# Fitting a nanobody to a response regulatory domain

A surface that mixes greasy side chains with polar and acidic ones poses a double problem: a binder must shield the former from water without stranding the latter. Such a site, formed by helices and a neighboring loop, was the subject here. It belonged to a response regulatory domain-containing protein from Bacteroidota.

Target sequence: MNARKKILVVDDNSIHLFLIQSILLDKNYDVTVADHPQKAVELVKQNEYHLIILDIMMPDMDGFQFLDFKNTLELNKNTPVIIVSAKTDSWSIKSAFDKGASDYITKPIENEIVVRKVRDILRKH

Starting nanobody: QVQLVESGGGLVQAGGSLRLSCAASGFTLSSYLAAWYRQAPGKEREWVAAISIKGGLTKYADSVKGRFTISRDNAKNTVYLQMNSLKPEDTAVYYCYVIGSKSYWGQGTQVTVSA

The predicted pose of the binder on its target:
């Protein structure tokens, strides 16, 4: 049970990417980052991940469009997704879950919250 | 009182070097990601470099890769930016930025690179 879990982080904000990457690497996860949607699309076509952390507000492809695309792929269709968003209203959060998100992280990004939510998602049944 | 204070700016000829410092007081940097931004006259503030909380990872804007080095000394509660091979395009006010449980900006330090 010591193989590192593979996590893909998708966000066009390079500081947020760097923050989440550094938090997760400190916890010994195998972390890949994508700073634009085209890179994320290529990565999910070619690699299976245990978790995807996804910012929904990307300029060329919103995160829900990416989530829909991922769900058409045999390789990652069942991969859980945590949505990252500045939106805190109950409708936006509920909408993310209705669209297939497994959990939700609100900005500003906090170390403790990221660690807990990732661990809880990756934990066995 | 919480403060971030930058120092080490000034006037330098193209090809020269400067080292900027960002000292924190009133809080401990050891749980914060640190970054440098810059703002040239008439332009938006842009990101330059970042360093992870424990210092093991660094990232740079393409325009400064190979010339600038970010580092940190948590024992001195300070973040640094070593700037080598300076160009007139590097002329800007440089700001320290840290993010953790909260975020803080420094006041800025002027760097001027003459031809």
């Amino acid at each position: 049970m010591n193989a590192r879990k593979k996590i893909l982080v998708v966000d066009d904000n390079s500081i947020h990417l760097f923050l989440i990457q550094s938090i997760l690497l400190d916890k010994n996860y195998d972390v890949t980052v994508a700073d634009h949607p085209q890179k994320a699309v290529e990565l999910v076509k070619q690699n299976e991940y245990h978790l995807i952390i996804l910012d929904i507000m990307m300029p060329d492809m919103d995160g829900f469009q990416f989530l829909d695309f991922k769900n058409t792929l045999e390789l990652n269709k069942n991969t859980p997704v945590i949505i990252v968003s500045a939106k805190t209203d109950s409708w936006s959060i509920k909408s993310a879950f209705d669209k297939g998100a497994s959990d939700y992280i609100t900005k500003p990004i906090e170390n403790e919250i990221v660690v807990r939510k990732v661990r809880d998602i990756l934990r066995k049944h | 009182q919480v403060q971030l204070v930058e120092s080490g700016g000034g006037l330098v000829q193209a090809g020269g070097s400067l080292r900027l410092s960002c000292a924190a007081s009133g809080f401990t940097l050891s749980s914060y990601l640190a970054a440098w931004y810059r703002q040239a006259p008439g332009k938006e503030r842009e990101w330059v470099a970042a360093i992870s909380i424990k210092g093991g990872l660094t990232k740079y804007a393409d325009s400064v890769k190979g010339r600038f080095t970010i580092s940190r000394d948590n024992a001195k509660n300070t973040v640094y930016l070593q700037m080598n091979s300076l160009k007139p395009e590097d002329t800007a006010v440089y700001y320290c930025y840290v993010i953790g449980s909260k975020s803080y900006w420094g006041q800025g330090t002027q760097v001027t690179v003459s031809a």

All structures and outcomes were computed, and none was measured. Residues are numbered sequentially along each chain, not by an antibody scheme. Each round introduced mutations into the template, the best nanobody so far, and compared the variant with it. The starting nanobody, the first template, could not be placed reliably on the target.

## 1. L57R

L57 lay in CDR2, the second binding loop, with no dependable contacts to assess. Its replacement by arginine was predicted to tighten binding and was carried forward. R57 rested against the target's F18 and L25. Arginine probably suited this spot because its long stem can cover hydrophobic groups while its charged tip stays exposed.

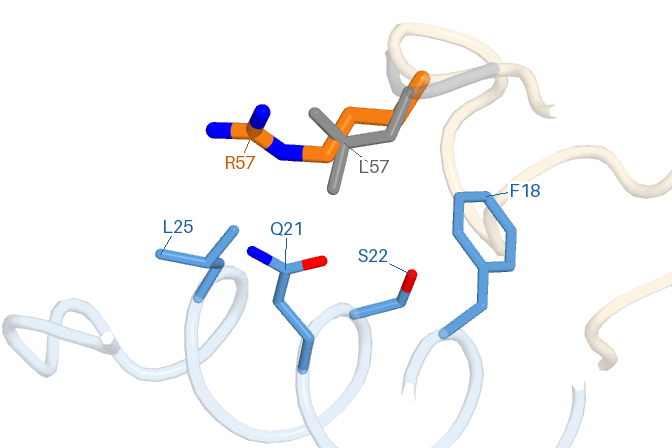
L57R near the target's F18, Q21, S22 and L25, with the old side chain gray, the new one orange and target residues blue. These views use one predicted model apiece and draw its polar contacts as dashes; a bond that most other predictions lack is treated as absent in the text.

## 2. S31A+R57N

S31 in CDR1 had no persistent partner, whereas R57 covered the target's F18 and L25. The variant badly underperformed in silico and was discarded. It had no reliable placement. Shortening R57 was the likelier cause, although neither mutation was tested alone.

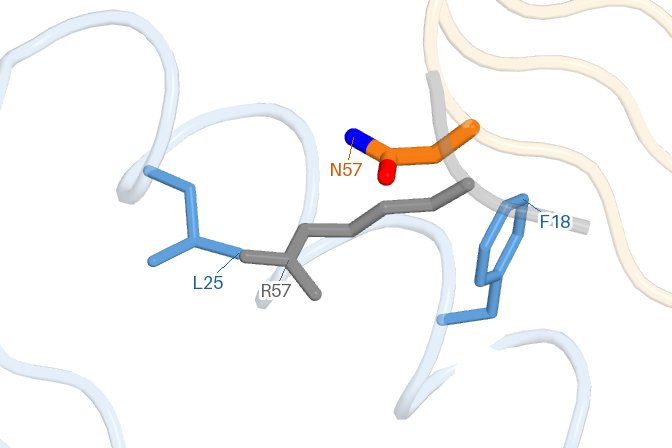
R57N beside the target's F18 and L25.

## 3. I99H

I99 in CDR3 lay against the target's L19. With histidine there, binding was predicted to weaken, and the template was kept. The docking became uncertain, perhaps because a polar ring made a poorer partner for leucine.

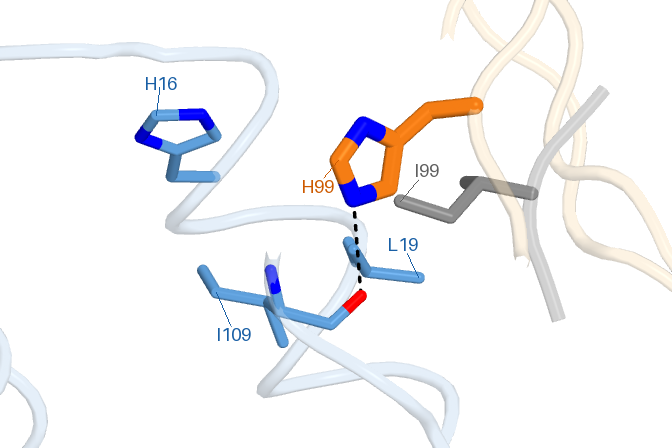
I99H with the target's H16, L19 and I109.

## 4. S31V+I53M

S31 still lacked a partner, and I53 in CDR2 only grazed the target's I23, D26 and N111. The modelled interface improved, making this the new template. The V31 backbone hydrogen-bonded to N111, while M53 settled against S22 and I23. Flexible methionine may have reached the helix more easily than branched isoleucine, but the credit could not be divided.

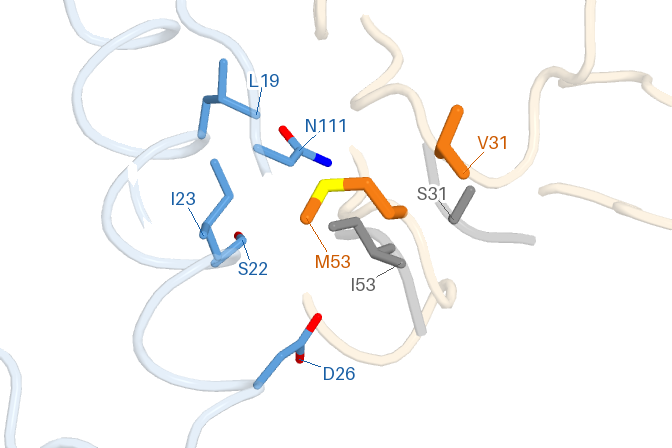
S31V+I53M near the target's L19, S22, I23, D26 and N111.

## 5. I51L+S101G

I51 in CDR2 brushed the target's F18, and S101 in CDR3 leaned on its E110. The pair was predicted to stabilize the complex and was adopted. L51 remained peripheral, but G101 formed a main-chain hydrogen bond with the target's I109. The binder's S52 also gained contact with F18, and M53 with L19. Glycine may have let CDR3 approach more closely, though its effect was not isolated.

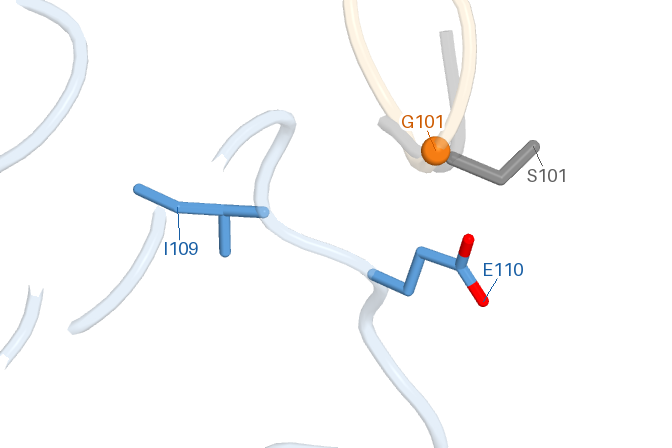
S101G beside the target's I109 and E110.

## 6. L33F+L51V

L33 in CDR1 sat against the target's F18 and L19, while L51 skimmed F18. The modelled interface deteriorated sharply, so the template stood. F33 kept leucine's partners and, like R57, reached the target's S22, but M53 lost L19, S22 and I23. V51 stayed marginal. The larger ring may have crowded methionine off the helix.

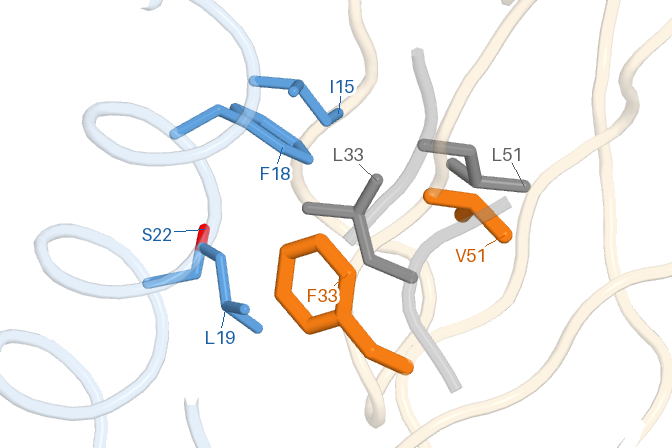
L33F+L51V with the target's I15, F18, L19 and S22.

## 7. I99H

This mutation was repeated on the newer template, where I99 still touched the target's L19. It again underperformed in silico and was dropped. H99 retained L19 and hydrogen-bonded to the backbone of the target's I109, and the binder's Y32 met N111. However, M53 lost L19, S22 and I23. The added hydrogen bond apparently did not repay the lost packing.

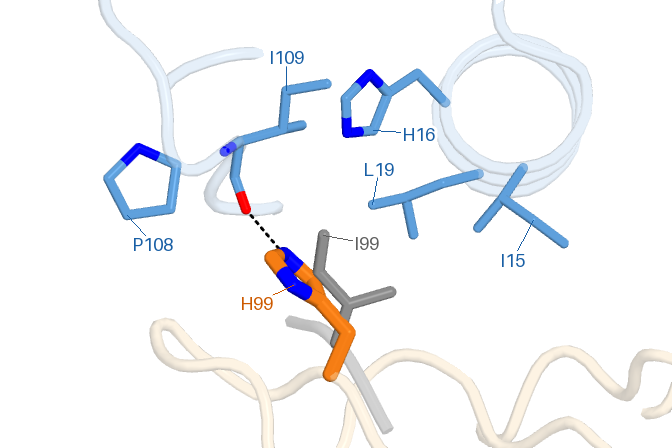
I99H among the target's I15, H16, L19, P108 and I109.

## 8. L33K+L51I

L33 covered the target's F18 and L19, with L51 at the fringe of F18. Predicted binding became much weaker, and the variant was rejected. No trustworthy arrangement emerged. Since isoleucine at 51 had served in earlier templates, a lysine charge on the hydrophobic patch was the more plausible cause.

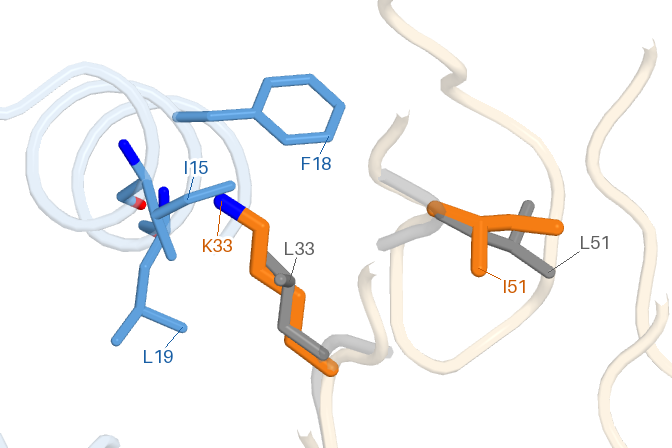
L33K+L51I laid onto the template's pose, near the target's I15, F18 and L19.

## 9. S103E

S103 in CDR3 made no lasting contact with the target. Glutamate outperformed it by a wide margin in silico and entered the template. E103 lay against the target's P108. The main-chain bond between G101 and I109 gave way to one between G100 and the target's N111, and the V31 backbone bond to N111 was seen again. No salt bridge to E103 appeared, so the gain may have come from its longer reach and a reseated loop.

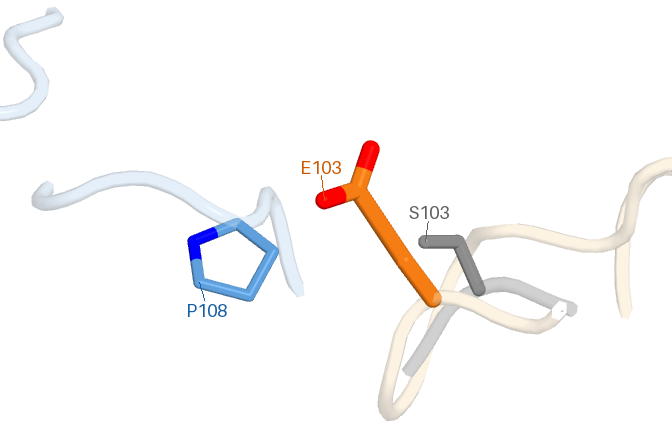
S103E beside the target's P108.

## 10. Y97I+G100Y

Y97 in CDR3 lightly touched the target's I15 and H16, and G100 was bonded to N111, backbone to backbone. The mutations were predicted to destabilize the complex severely and were not kept. I97 only brushed I15, Y100 had no stable partner, and V31 lost its bond too. New contacts from the binder's L33 and A35 to I15, and from Y32 to N111, did not compensate. Tyrosine may have been too bulky for glycine's place.

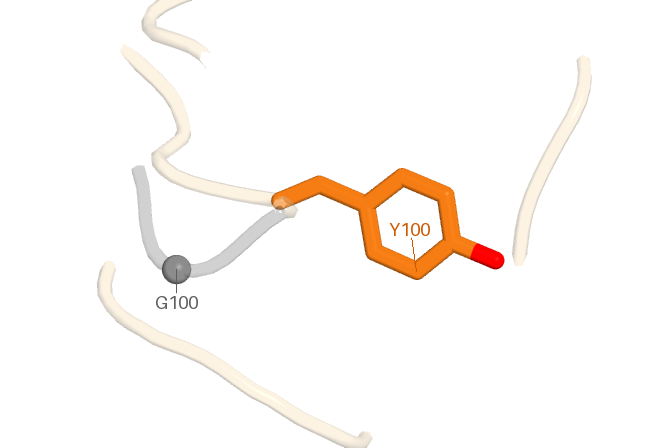
G100Y, with the old binder laid onto the new pose and no target residue close enough to draw.

## 11. R57L

By now R57 both covered the target's F18 and L25 and formed a salt bridge with D26. Restoring leucine was predicted to weaken binding greatly, so arginine stayed. L57 reached only F18, and V31 and G100 lost their bonds to N111. The binder's K54 paired with D26 and G101 regained I109, but neither sufficed. As round 1 had suggested, this position seemed to need length and probably positive charge.

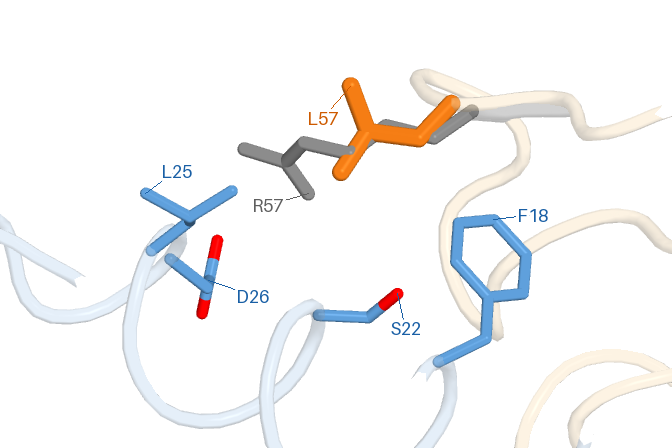
R57L with the target's F18, S22, L25 and D26.

## 12. Y32F+G101K

Y32 in CDR1 grazed the target's N111, and G101 skirted P108, I109 and E110. The modelled interface deteriorated, leaving the template unchanged. F32 had no consistent partner, K101 formed no salt bridge with E110, and both backbone bonds to N111 vanished. Either mutation could have disturbed the seating of the loops.

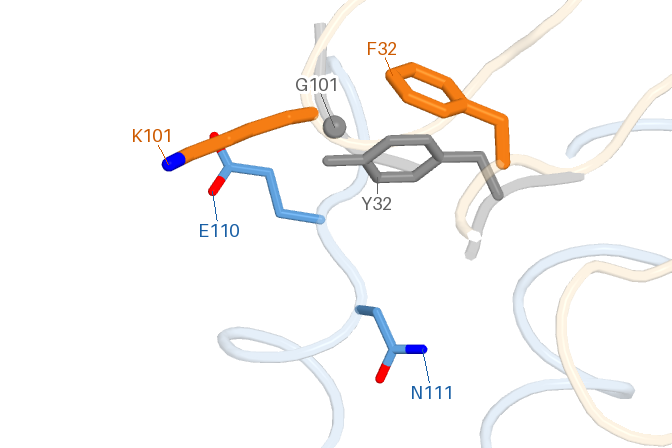
Y32F+G101K near the target's E110 and N111.

## 13. A50R

A50 in CDR2 held its methyl group against the target's F18. Arginine underperformed heavily in silico and was set aside. The variant could not be docked with confidence, suggesting that this snug position had no room for a long, charged side chain.

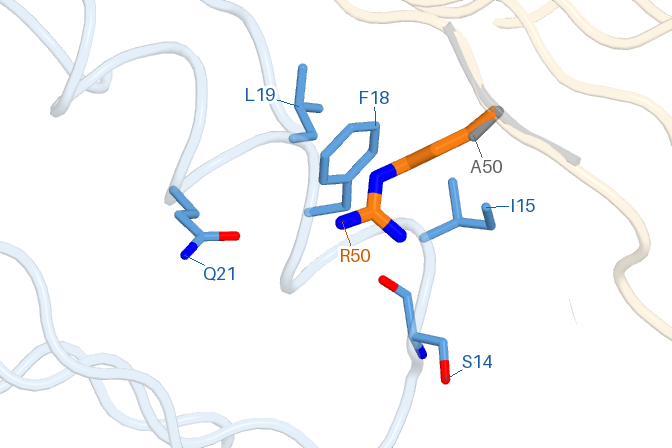
A50R laid onto the template's pose, near the target's S14, I15, F18, L19 and Q21.

## 14. Y32R+L33S

Y32 made glancing contact with the target's N111, and L33 lay over F18 and L19. This variant was expected to bind far more weakly and was abandoned. Its placement was unresolved. Serine presumably left the hydrophobic patch poorly covered, although R32 may have contributed.

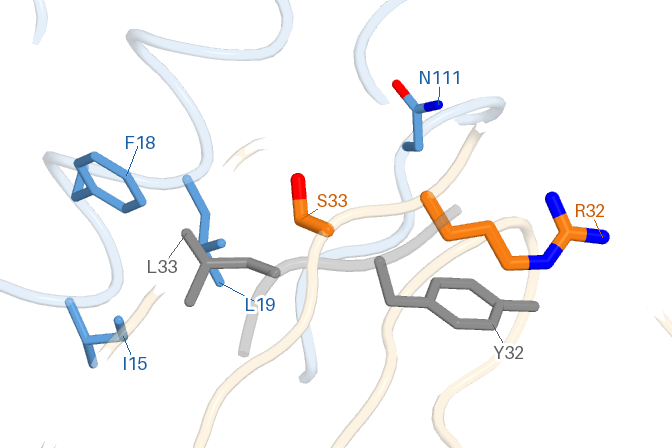
Y32R+L33S with the target's I15, F18, L19 and N111.

## 15. R57L+E103P

R57 engaged the target's F18, L25 and D26, while E103 touched P108. A large destabilization was predicted, and the template was retained. L57 kept only F18, and P103 had no regular partner. K54 again paired with D26, but V31 lost its bond to N111 and the binder's Y37 lost I15. Because R57L was very costly alone, proline's share remained unclear.

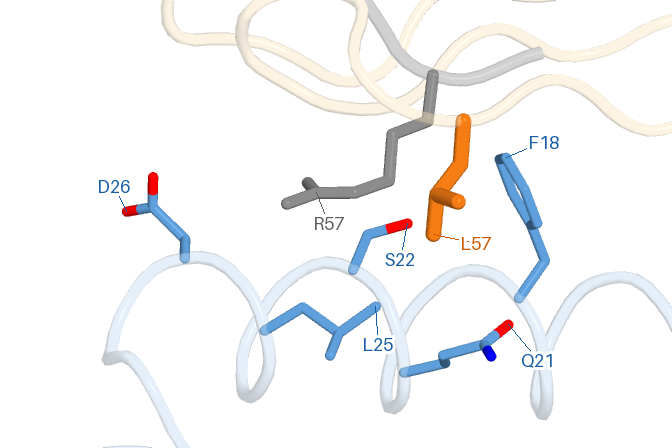
R57L near the target's F18, Q21, S22, L25 and D26.

## 16. M53S+R57L

M53 rested on the target's S22 and I23, next to R57 on F18, L25 and D26. The modelled interface deteriorated greatly, and neither mutation was kept. S53 lost hold of the target, and L57 touched F18 and S22 without a salt bridge. G101 regained I109, but the bonds to N111 disappeared. Serine was probably too short, though R57L alone could account for the outcome.

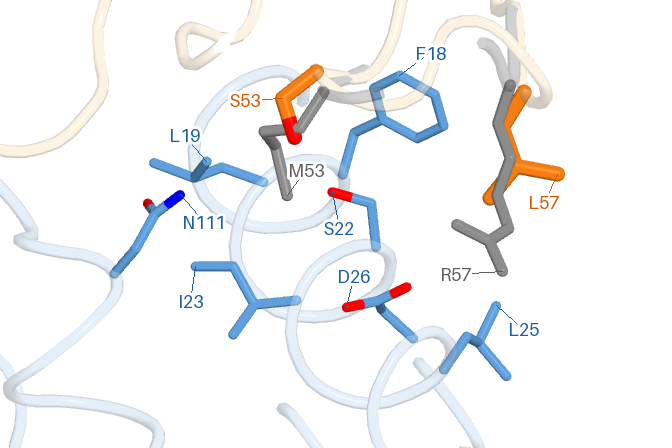
M53S+R57L with the target's F18, L19, S22, I23, L25, D26 and N111.

## 17. V31R+Y32V

V31 bonded to the target's N111 through its backbone, and Y32 brushed the same residue. Predicted binding was essentially unchanged, so the template remained. R31 preserved the bond and V32 the light touch, consistent with an interaction that depended little on these side chains.

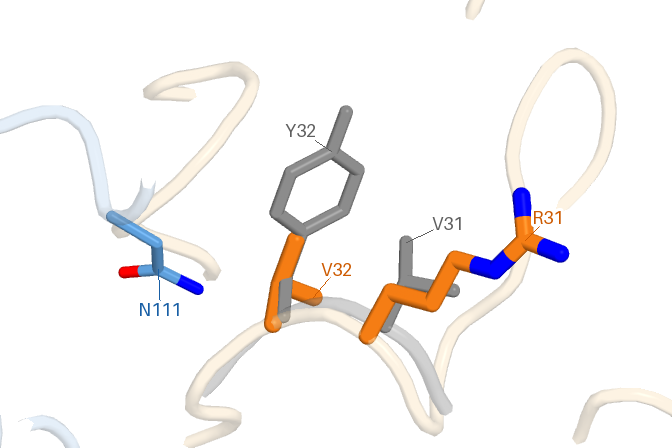
V31R+Y32V beside the target's N111.

## What the predictions favored

The best design was the template from round 9, carrying S31V+I51L+I53M+L57R+S101G+S103E. It had a confidently modelled interface and was predicted to bind far more tightly than the starting nanobody.

Final nanobody: QVQLVESGGGLVQAGGSLRLSCAASGFTLSVYLAAWYRQAPGKEREWVAALSMKGGRTKYADSVKGRFTISRDNAKNTVYLQMNSLKPEDTAVYYCYVIGGKEYWGQGTQVTVSA

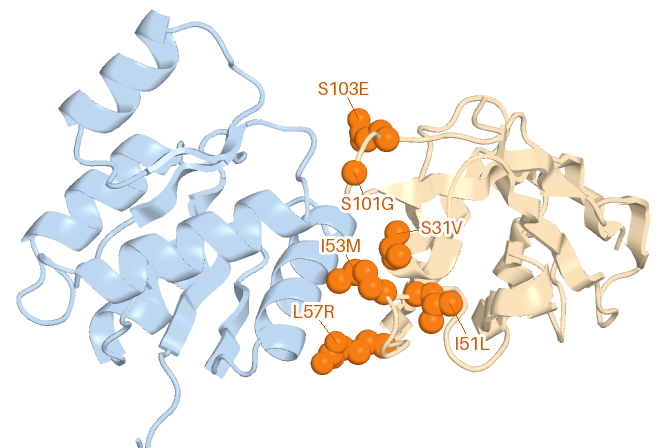
The final complex, with the target pale blue, the binder pale orange and side chains that differ from the start shown as orange spheres.

The predictions favored close, well-sized cover for the target's hydrophobic helix face. Its F18 was surrounded by the binder's L33, A50, S52, R57 and K59, and its L19 by L33 and I99. Framework residues Y37 and W47 covered I15, with W47 also hydrogen-bonding to S14, though neither was varied.

At the edges, longer side chains were preferred: arginine at 57 to span the target's L25 and D26, glutamate at 103 to reach P108 and, less certainly, methionine at 53 for S22 and I23. The target's N111 was held through the binder's backbone at 31 and 100. Position 31 accepted valine or arginine, while glycine appeared the safer choice at 100 and 101.

The changes to avoid were shortening R57, placing histidine at 99 or arginine at 50 and, on the evidence of paired mutations, replacing L33 with anything bulkier, charged or small and polar. New contacts were generally not favored when they came at the cost of helix packing or the backbone bonds to N111.